# An antibody Fv against ribosomal protein uS17

The target is small ribosomal subunit protein uS17 from an unclassified Planctomycetota bacterium: MEAKAQATETARNSRRSAQGTVTSAGMNKSIGVRVERVVKHPKYNKYIRRHSKFIVHDEENAANVGDIVDIAECRPLSKTKRWRLLSVVKTAVDDGGAL

The starting binder is an antibody Fv: VH: EVQLVESGGGLVQPGGSLRLSCAASGFSIESYGIHWVRQAPGKGLEWVARILAFFDDTRYADSVKGRFTISADTSKNTAYLQMNSLRAEDTAVYYCAKLPPGYPSGAFAVWGQGTLVTVSS VL: DIQMTQSPSSLSASVGDRVTITCRASQDISDYGRNYLAWYQQKPGKAPKLLIYWASNLQSGVPSRFSGSGSGTDFTLTISSLQPEDFATYYCQQSLSEPYTFGQGTKVEIK

Predicted structure:
Amino acid sequence: MEAKAQATETARNSRRSAQGTVTSAGMNKSIGVRVERVVKHPKYNKYIRRHSKFIVHDEENAANVGDIVDIAECRPLSKTKRWRLLSVVKTAVDDGGAL
Amino acid sequence: EVQLVESGGGLVQPGGSLRLSCAASGFSIESYGIHWVRQAPGKGLEWVARILAFFDDTRYADSVKGRFTISADTSKNTAYLQMNSLRAEDTAVYYCAKLPPGYPSGAFAVWGQGTLVTVSS
Amino acid sequence: DIQMTQSPSSLSASVGDRVTITCRASQDISDYGRNYLAWYQQKPGKAPKLLIYWASNLQSGVPSRFSGSGSGTDFTLTISSLQPEDFATYYCQQSLSEPYTFGQGTKVEIK
């Protein structure tokens, strides 16, 4: 499942939010998230796909590879973690097993 | 089909070196970490090391720190355990193992068949 | 490091028996209500096979006669009606913190 991101910066809160797909796990309280966004080229009236990867803090180990998640910028929690998990929007479908 | 296949085991003298390989198929080692767990003959299981390639993070058991180095080549979907300064107590079957997709730590759903390392004079 | 202690070290049982194996952690292995405890079965010459994760969740493809219970520091694996293929060595393992550690094993033998 691929999620499209909406990242908006507000005047009162410089922290951004986004939606993405969890692509990596296995580190306690951390997930890898891919955020894809579609942007309109200002000159040529066509849409271009862009993507970014983030290391995201997941305090409760709530998210799994394949989940769609909302994330937000936060104060740096470590050298590479500037994002945290807000919520799991849609869970990945699996057979209930650990593969 | 998710599989792990170890190779590189053998007989080596104390102080020697070996490199073990763990070839993965059916999943990307960048999405899931690779762990090494060993079992001395007639003994229980001991976690040895792991690599989480996406996070650029490695960890080692105290018994092997400074002697073993874990690495990964994500283009070959293969992890490696370089074992230096081997000792008799390193004699074991070495398994590589993988976490389940919904389990961020520690429970190993997929194991390789194991590769035997024997350290003796 | 978290030490894991299993009891008993071995047991003898007959087909059809209810078998109970216990595992004690040297400290609480829960976080946010989840118990980081797994159970494995191992037969000679083969890799361990995951039976139970998060203390009580049955791994896909594992027969329902296997169940796990417990929380905090005390955990139990139960086989409700032992089958011939269940004679093996069983290990518990904590996954709360690295280094991950295993119990010493419980060998289940035919009586």
């Amino acid at each position: 499942m691929e999620a499209k991101a909406q990242a908006t910066e507000t005047a009162r809160n410089s922290r951004r939010s986004a939606q993405g797909t969890v692509t990596s796990a296995g580190m306690n309280k951390s997930i890898g998230v891919r955020v894809e966004r579609v942007v309109k080229h200002p000159k040529y009236n066509k849409y271009i796909r862009r993507h970014s990867k983030f290391i995201v803090h997941d305090e409760e180990n709530a998210a799994n590879v394949g989940d769609i998640v909302d994330i937000a910028e936060c104060r740096p929690l470590s050298k590479t973690k500037r994002w945290r998990l807000l919520s799991v929007v849609k869970t990945a479908v699996d057979d209930g097993g650990a593969l | 089909e998710v599989q792990l296949v170890e190779s590189g085991g053998g007989l080596v003298q104390p102080g020697g070196s070996l490199r073990l390989s763990c070839a993965a198929s059916g999943f990307s080692i960048e999405s899931y970490g690779i762990h090494w767990v060993r079992q001395a003959p007639g003994k229980g299981l001991e976690w040895v090391a792991r690599i989480l390639a996406f996070f650029d993070d490695t960890r080692y058991a105290d018994s092997v720190k400074g002697r073993f180095t874990i690495s990964a080549d994500t283009s070959k979907n293969t992890a490696y355990l370089q074992m230096n300064s081997l000792r008799a107590e390193d004699t074991a079957v070495y398994y590589c193992a993988k976490l389940p997709p919904g389990y961020p730590s520690g429970a190993f759903a997929v194991w390789g068949q194991g590769t035997l390392v024997t350290v003796s004079s | 490091d978290i030490q894991m202690t299993q009891s008993p070290s071995s047991l003898s049982a007959s087909v059809g028996d209810r078998v109970t194996i216990t595992c004690r952690a040297s400290q609480d292995i829960s976080d946010y209500g989840r118990n980081y405890l797994a159970w494995y079965q191992q037969k000679p010459g083969k890799a361990p096979k995951l039976l139970i994760y998060w203390a009580s969740n049955l791994q896909s493809g594992v027969p329902s006669r296997f169940s796990g219970s417990g929380s905090g520091t005390d955990f139990t694996l139960t086989i409700s009606s032992l089958q011939p293929e269940d004679f093996a060595t069983y290990y518990c393992q904590q996954s709360l913190s690295e280094p991950y550690t295993f119990g010493q094993g419980t060998k289940v033998e035919i009586k």

Every structure and binding effect here is computed, not measured. Numbering runs sequentially along each chain, and binder residues are labelled heavy or light.

The site spans target strands around S24, I31 and I55, loops at A25 to K29 and D58 to V65, and the C-terminal L99. Initially, CDR-H1 hydrogen-bonds to the backbone of target T23 and A25, while CDR-H2 covers target M27 and the adjacent strands. CDR-H3 reaches target G26, N61 and L99, and CDR-L1 meets target K29, E59, E60 and N61.

## The CDR-H2 patch and the CDR-L1 edge

The heavy F55->H change is predicted to hurt binding severely. The original CDR-H2 phenylalanine lies against target S24, A25, M27, S30, I31 and I55, whereas the histidine design cannot be placed reliably on the target. A smaller, more polar ring probably suits this largely hydrophobic patch poorly.

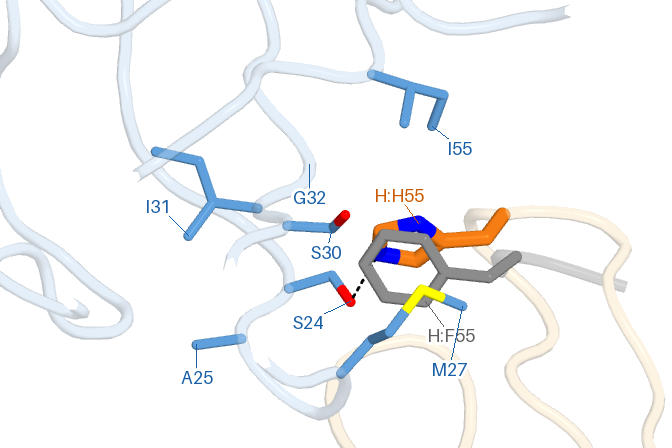
Heavy F55->H beside target S24, M27, I31 and I55, with the old side chain gray, the new one orange and target residues blue. Dashes in these pictures mark polar contacts in a single prediction; a bond that most other predictions lack is treated as absent in the text.

Judged against the working design, still the starting Fv, the light R34->V variant's predicted hold is far looser. In CDR-L1, arginine donates a hydrogen bond to the backbone of target N61. Valine is short and has no side-chain donor, but with no trustworthy model of this complex, the cause remains uncertain.

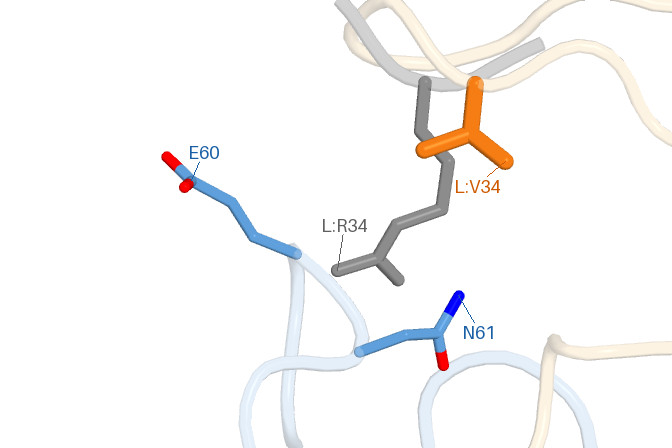
Light R34->V near target E60 and N61.

Incorporating heavy L52->A is expected to boost affinity, and this becomes the working design. Leucine touches target G26 and M27 from CDR-H2; alanine keeps only M27. Heavy F55 also leaves target A25, while heavy S31 gains a hydrogen bond to target S24 involving the backbone. Removing bulk may let the neighbouring loops settle more comfortably.

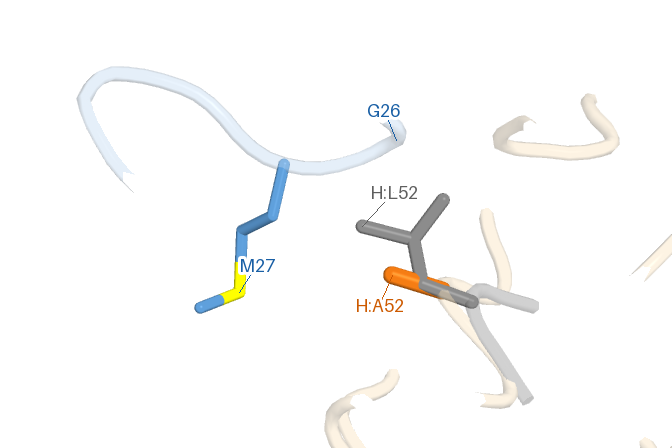
Heavy L52->A beside target G26 and M27.

## CDR-H3 and its CDR-H2 neighbours

The heavy P104->R/G106->F change helps predicted binding and is carried forward. Proline touches only target N61, and glycine has no lasting contact. Arginine lies along target A25 and N61, hydrogen-bonds to the backbone of M27, S30 and A63, and forms a salt bridge with D58. Phenylalanine covers target M27, N28 and N61.

Arginine's guanidinium group suits a site rich in carbonyl oxygens with a carboxylate nearby, though this design cannot apportion credit between the two changes. Light R34 loses its bond to target N61, so that bond is apparently dispensable here.

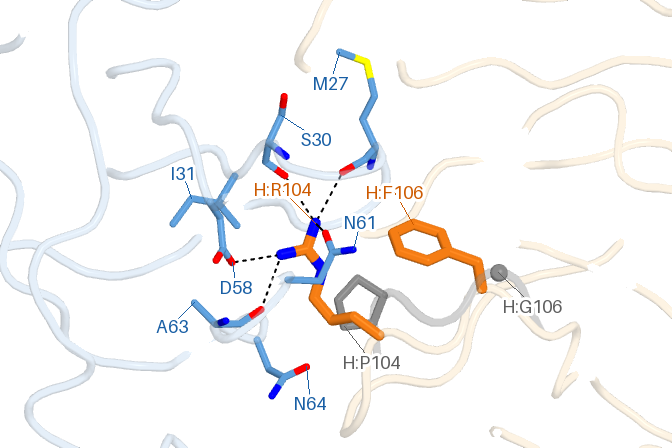
Heavy P104->R/G106->F among target M27, S30, D58, N61 and A63.

The heavy F54->W variant's modelled hold is neither firmer nor looser than the working design's. Tryptophan preserves this CDR-H2 position's contacts with target S24, G32 and K53, reaches I55 and hydrogen-bonds to T23. The strand surface seems to accept either ring, and the added contacts bring no evident gain. Phenylalanine stays.

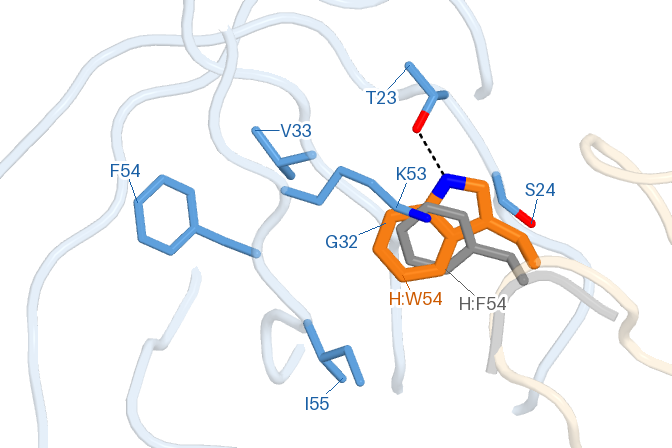
Heavy F54->W against target T23, S24, G32, K53 and I55.

Incorporating heavy F55->M/D57->F is expected to reduce affinity sharply. Methionine keeps only target I55, giving up S24, M27, S30 and I31. The new phenylalanine retains aspartate's contact with target M27 and adds I55 and T80. Elsewhere, heavy E30 gains a salt bridge with target K53, while light Y36 loses its bond to target N61. Given the histidine result, losing the ring at heavy 55 is the likelier cause, although heavy F57 may contribute.

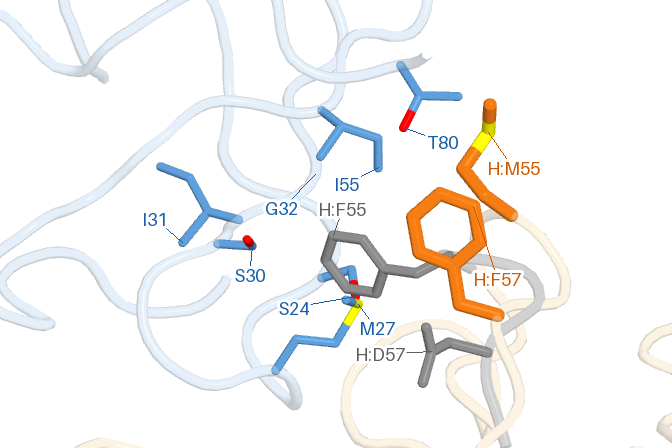
Heavy F55->M/D57->F near target S24, M27, I31, I55 and T80.

The heavy D57->L/G102->T change is computed to hurt binding. Leucine touches target M27 just as aspartate does. In CDR-H3, threonine replaces a glycine that grazes target N64 and hydrogen-bonds to the backbone of target G97, while heavy Y103 loses its backbone-mediated bond to target N64. The loop may need glycine's flexibility, but the leucine could equally be responsible.

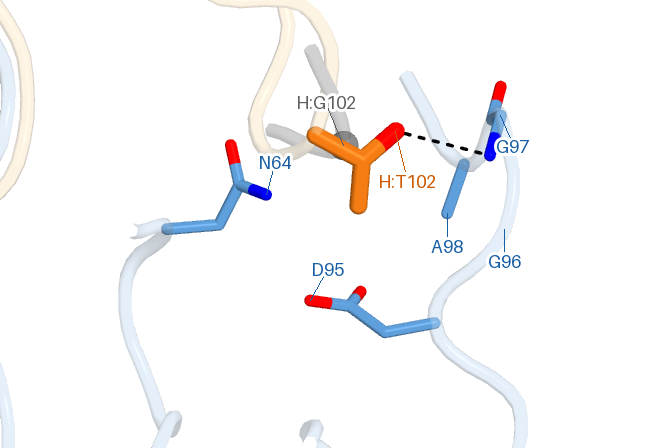
Heavy G102->T near target N64, G97 and A98.

Against the working design, the heavy D57->V/Y103->T variant is predicted to hold about equally well, and it is set aside. Valine maintains the contact with target M27, and threonine keeps the backbone-mediated bond to target N64. Unless the two effects cancel, neither the charge at heavy 57 nor the ring at heavy 103 is essential.

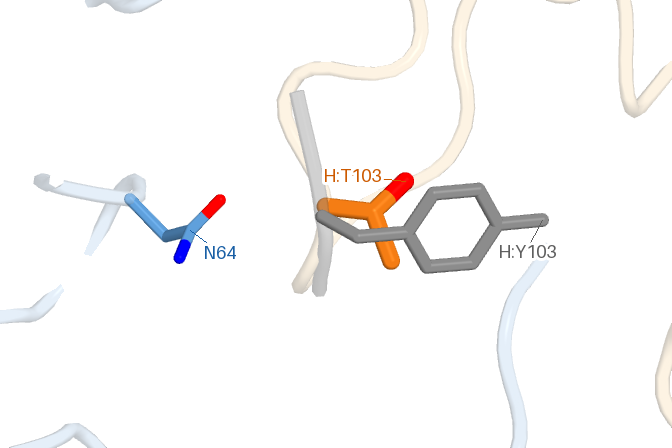
Heavy Y103->T beside target N64.

## Around target N61

Incorporating light Y36->H is not expected to alter affinity appreciably. The CDR-L1 tyrosine hydrogen-bonds to target N61, whereas the shorter histidine makes no persistent contact. Heavy F106 also leaves target N61, and heavy R104 settles against target A63. The tyrosine's bond appears to be worth little, perhaps because water can replace it. The working design is unchanged.

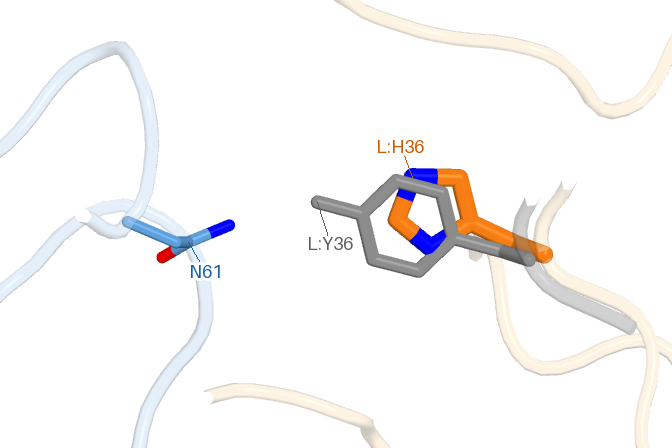
Light Y36->H near target N61.

The heavy R104->N change hurts predicted binding. Asparagine still touches target N61 and bonds to the backbone of A63, but the salt bridge with D58, the bonds to M27 and S30 and the contact with A25 disappear. This isolates the arginine's value and suggests that a short, neutral donor cannot span the site.

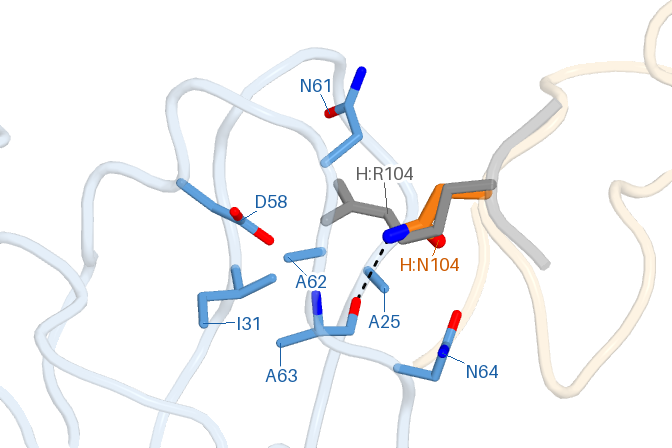
Heavy R104->N among target A25, D58, N61 and A63.

## CDR-H3, target N64 and the C-terminal tail

The heavy P100->R/P101->S variant has a firmer computed hold than the working design and replaces it. Neither proline makes steady contact in the preceding model. Arginine only brushes target A98 and L99, but serine hydrogen-bonds to the backbone of target L99, including through its own main chain. Proline lacks the amide hydrogen needed to donate such a bond.

Heavy K98 also bonds to the backbone of target L99, heavy A109 meets that leucine, and light Q59 bonds to the backbone of target A98. Heavy S31 gives up contacts with target S24 and V65, and heavy Y103 its bond to target N64. Better capture of the tail plausibly explains the gain, which belongs to the pair.

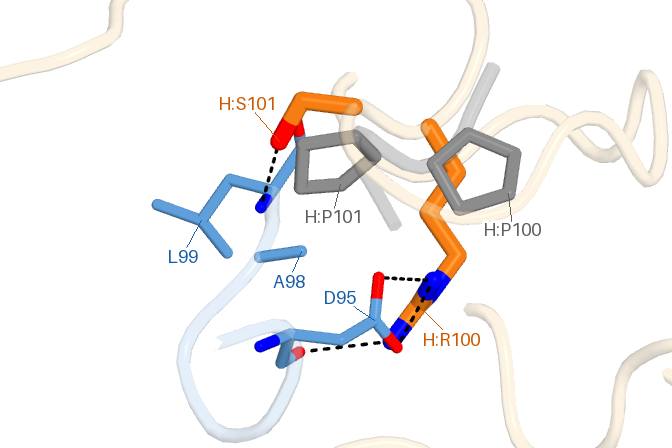
Heavy P100->R/P101->S beside target A98 and L99.

Incorporating heavy V110->A should leave predicted affinity about where it is. Valine, at the end of CDR-H3, rests against target L99, and alanine loses that contact. Other residues around the leucine may be enough to hold it. Valine is retained.

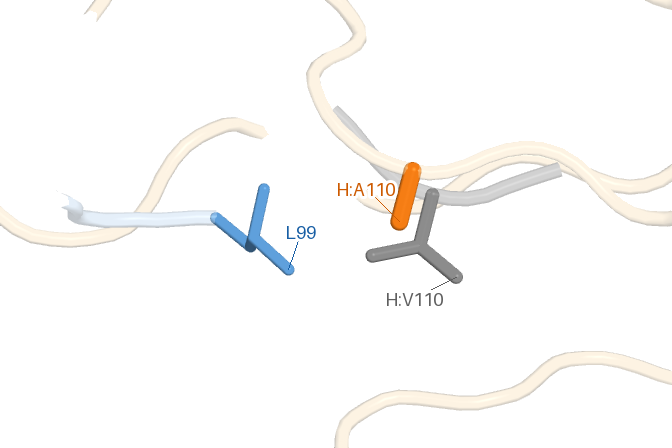
Heavy V110->A near target L99.

The heavy Y103->E change is neutral for modelled binding and is not adopted. Both side chains merely skim target N64, although heavy R100 moves closer to target A98. Together with the threonine design, this suggests that heavy 103 has little role in recognition.

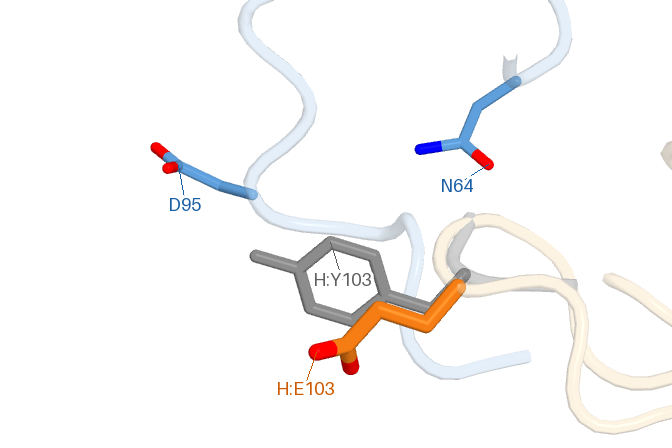
Heavy Y103->E near target N64 and D95.

## The loop around target M27 and its flanks

Relative to the working design, the heavy R100->D/R104->G variant's predicted hold is looser. Aspartate loses arginine's faint contact with the tail, and glycine leaves only a trace of contact with target N61 in place of the whole polar network. The binder shifts, heavy K98 and V2 release target L99, and new bonds to the backbone of target A25 and E60 fail to compensate. Losing heavy R104 could be explanation enough, so the effect of the charge reversal at heavy 100 is unresolved.

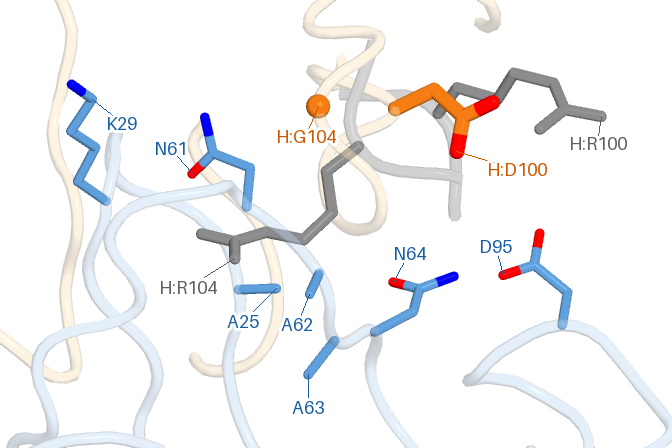
Heavy R100->D/R104->G near target A25, N61, A63 and D95.

Incorporating heavy D57->F/F106->W is expected to reduce affinity. Phenylalanine at heavy 57 again extends from target M27 to I55 and T80. Tryptophan keeps target M27 and N28, adds A25, G26 and a hydrogen bond to N28, but leaves N61. Meanwhile heavy F55 loses target S24 and S30 while gaining G32, and heavy F54 loses target I55. Added bulk around target M27 may displace these rings, though neither change can be blamed individually.

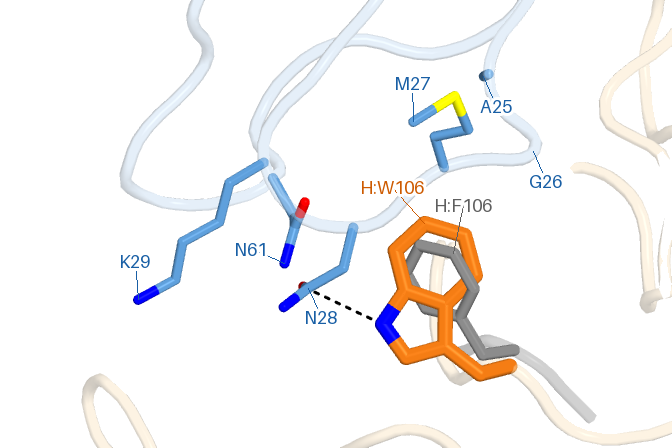
Heavy F106->W against target A25, G26, M27, N28 and N61.

The heavy R104->Y change is computed to hurt binding. Tyrosine keeps only the contact with target A25, forfeiting N61, the backbone hydrogen bonds and the salt bridge with D58. Size alone seems insufficient: like asparagine and glycine, tyrosine lacks a positive charge on a long, flexible arm.

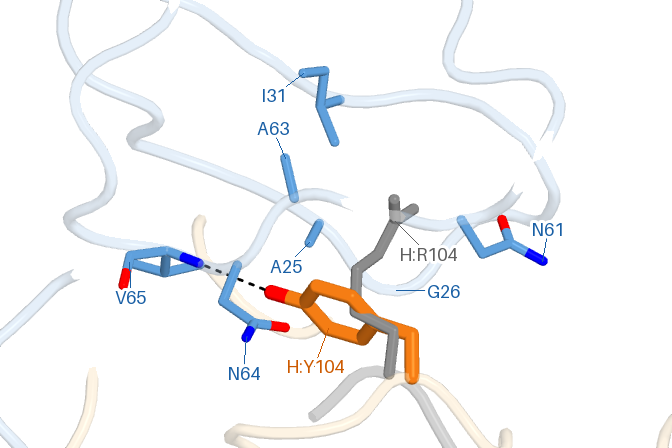
Heavy R104->Y near target A25, N61 and A63.

Beside the working design, the heavy S31->T/light Y32->N variant's predicted hold is essentially the same, and it is not kept. In CDR-H1, threonine preserves the main-chain bond with target A25 and trades serine's bond to T23 for contact with V65. In CDR-L1, asparagine stays against target E60 and bonds to the backbone of E59, without tyrosine's broader contact there. Both positions may be tolerant, or their effects may offset each other.

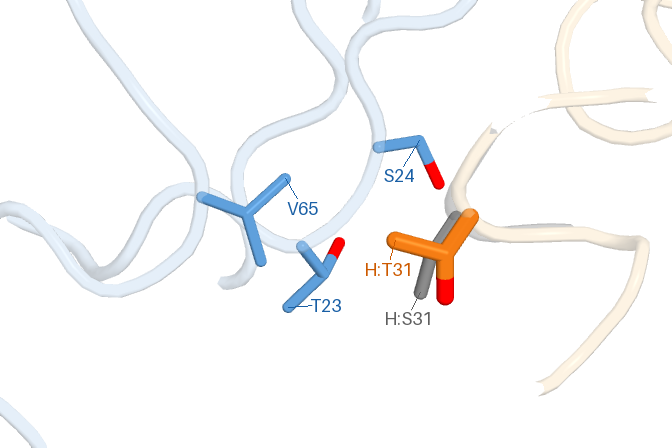
Heavy S31->T near target T23, S24 and V65.

## What the target asks of a binder

The best design carries heavy L52->A/P100->R/P101->S/P104->R/G106->F with the original light chain. Its interface is modelled with confidence, and its predicted binding is far stronger than the starting Fv's.

Its sequence is: VH: EVQLVESGGGLVQPGGSLRLSCAASGFSIESYGIHWVRQAPGKGLEWVARIAAFFDDTRYADSVKGRFTISADTSKNTAYLQMNSLRAEDTAVYYCAKLRSGYRSFAFAVWGQGTLVTVSS VL: DIQMTQSPSSLSASVGDRVTITCRASQDISDYGRNYLAWYQQKPGKAPKLLIYWASNLQSGVPSRFSGSGSGTDFTLTISSLQPEDFATYYCQQSLSEPYTFGQGTKVEIK

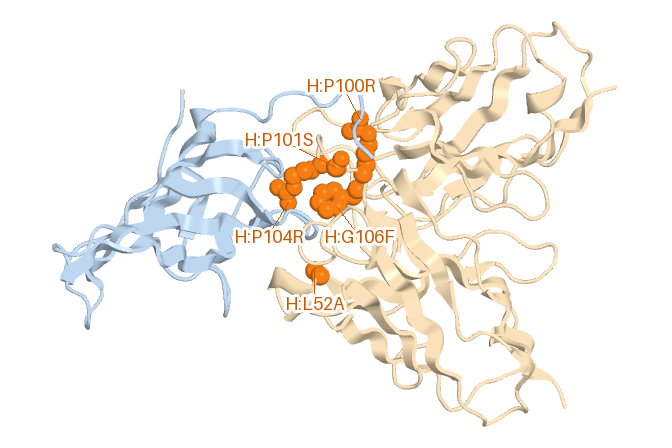
The final complex, with the target pale blue, the binder pale orange and side chains that differ from the start shown as orange spheres.

The predictions favor phenylalanine at heavy 55 over target M27, I31 and I55, an aromatic neighbour at heavy 54 and a small residue at heavy 52. They favor arginine at heavy 104, reaching target D58 and the surrounding backbone, accompanied by phenylalanine at heavy 106. For the target's tail, they favor arginine and serine over the prolines at heavy 100 and 101, with hydrogen bonds directed at the backbone of target L99. Heavy 103, heavy 110 and light 36 appear more permissive.

The predictions argue against histidine at heavy 55, valine at light 34 in the starting Fv, and shorter or uncharged replacements for heavy R104. With less certainty, because they appear only in pairs, they also disfavor methionine at heavy 55, leucine or phenylalanine at heavy 57, threonine at heavy 102 and tryptophan at heavy 106. Extra contacts alone do not ensure better predicted binding on this target, particularly when they come at the expense of heavy F55 or R104.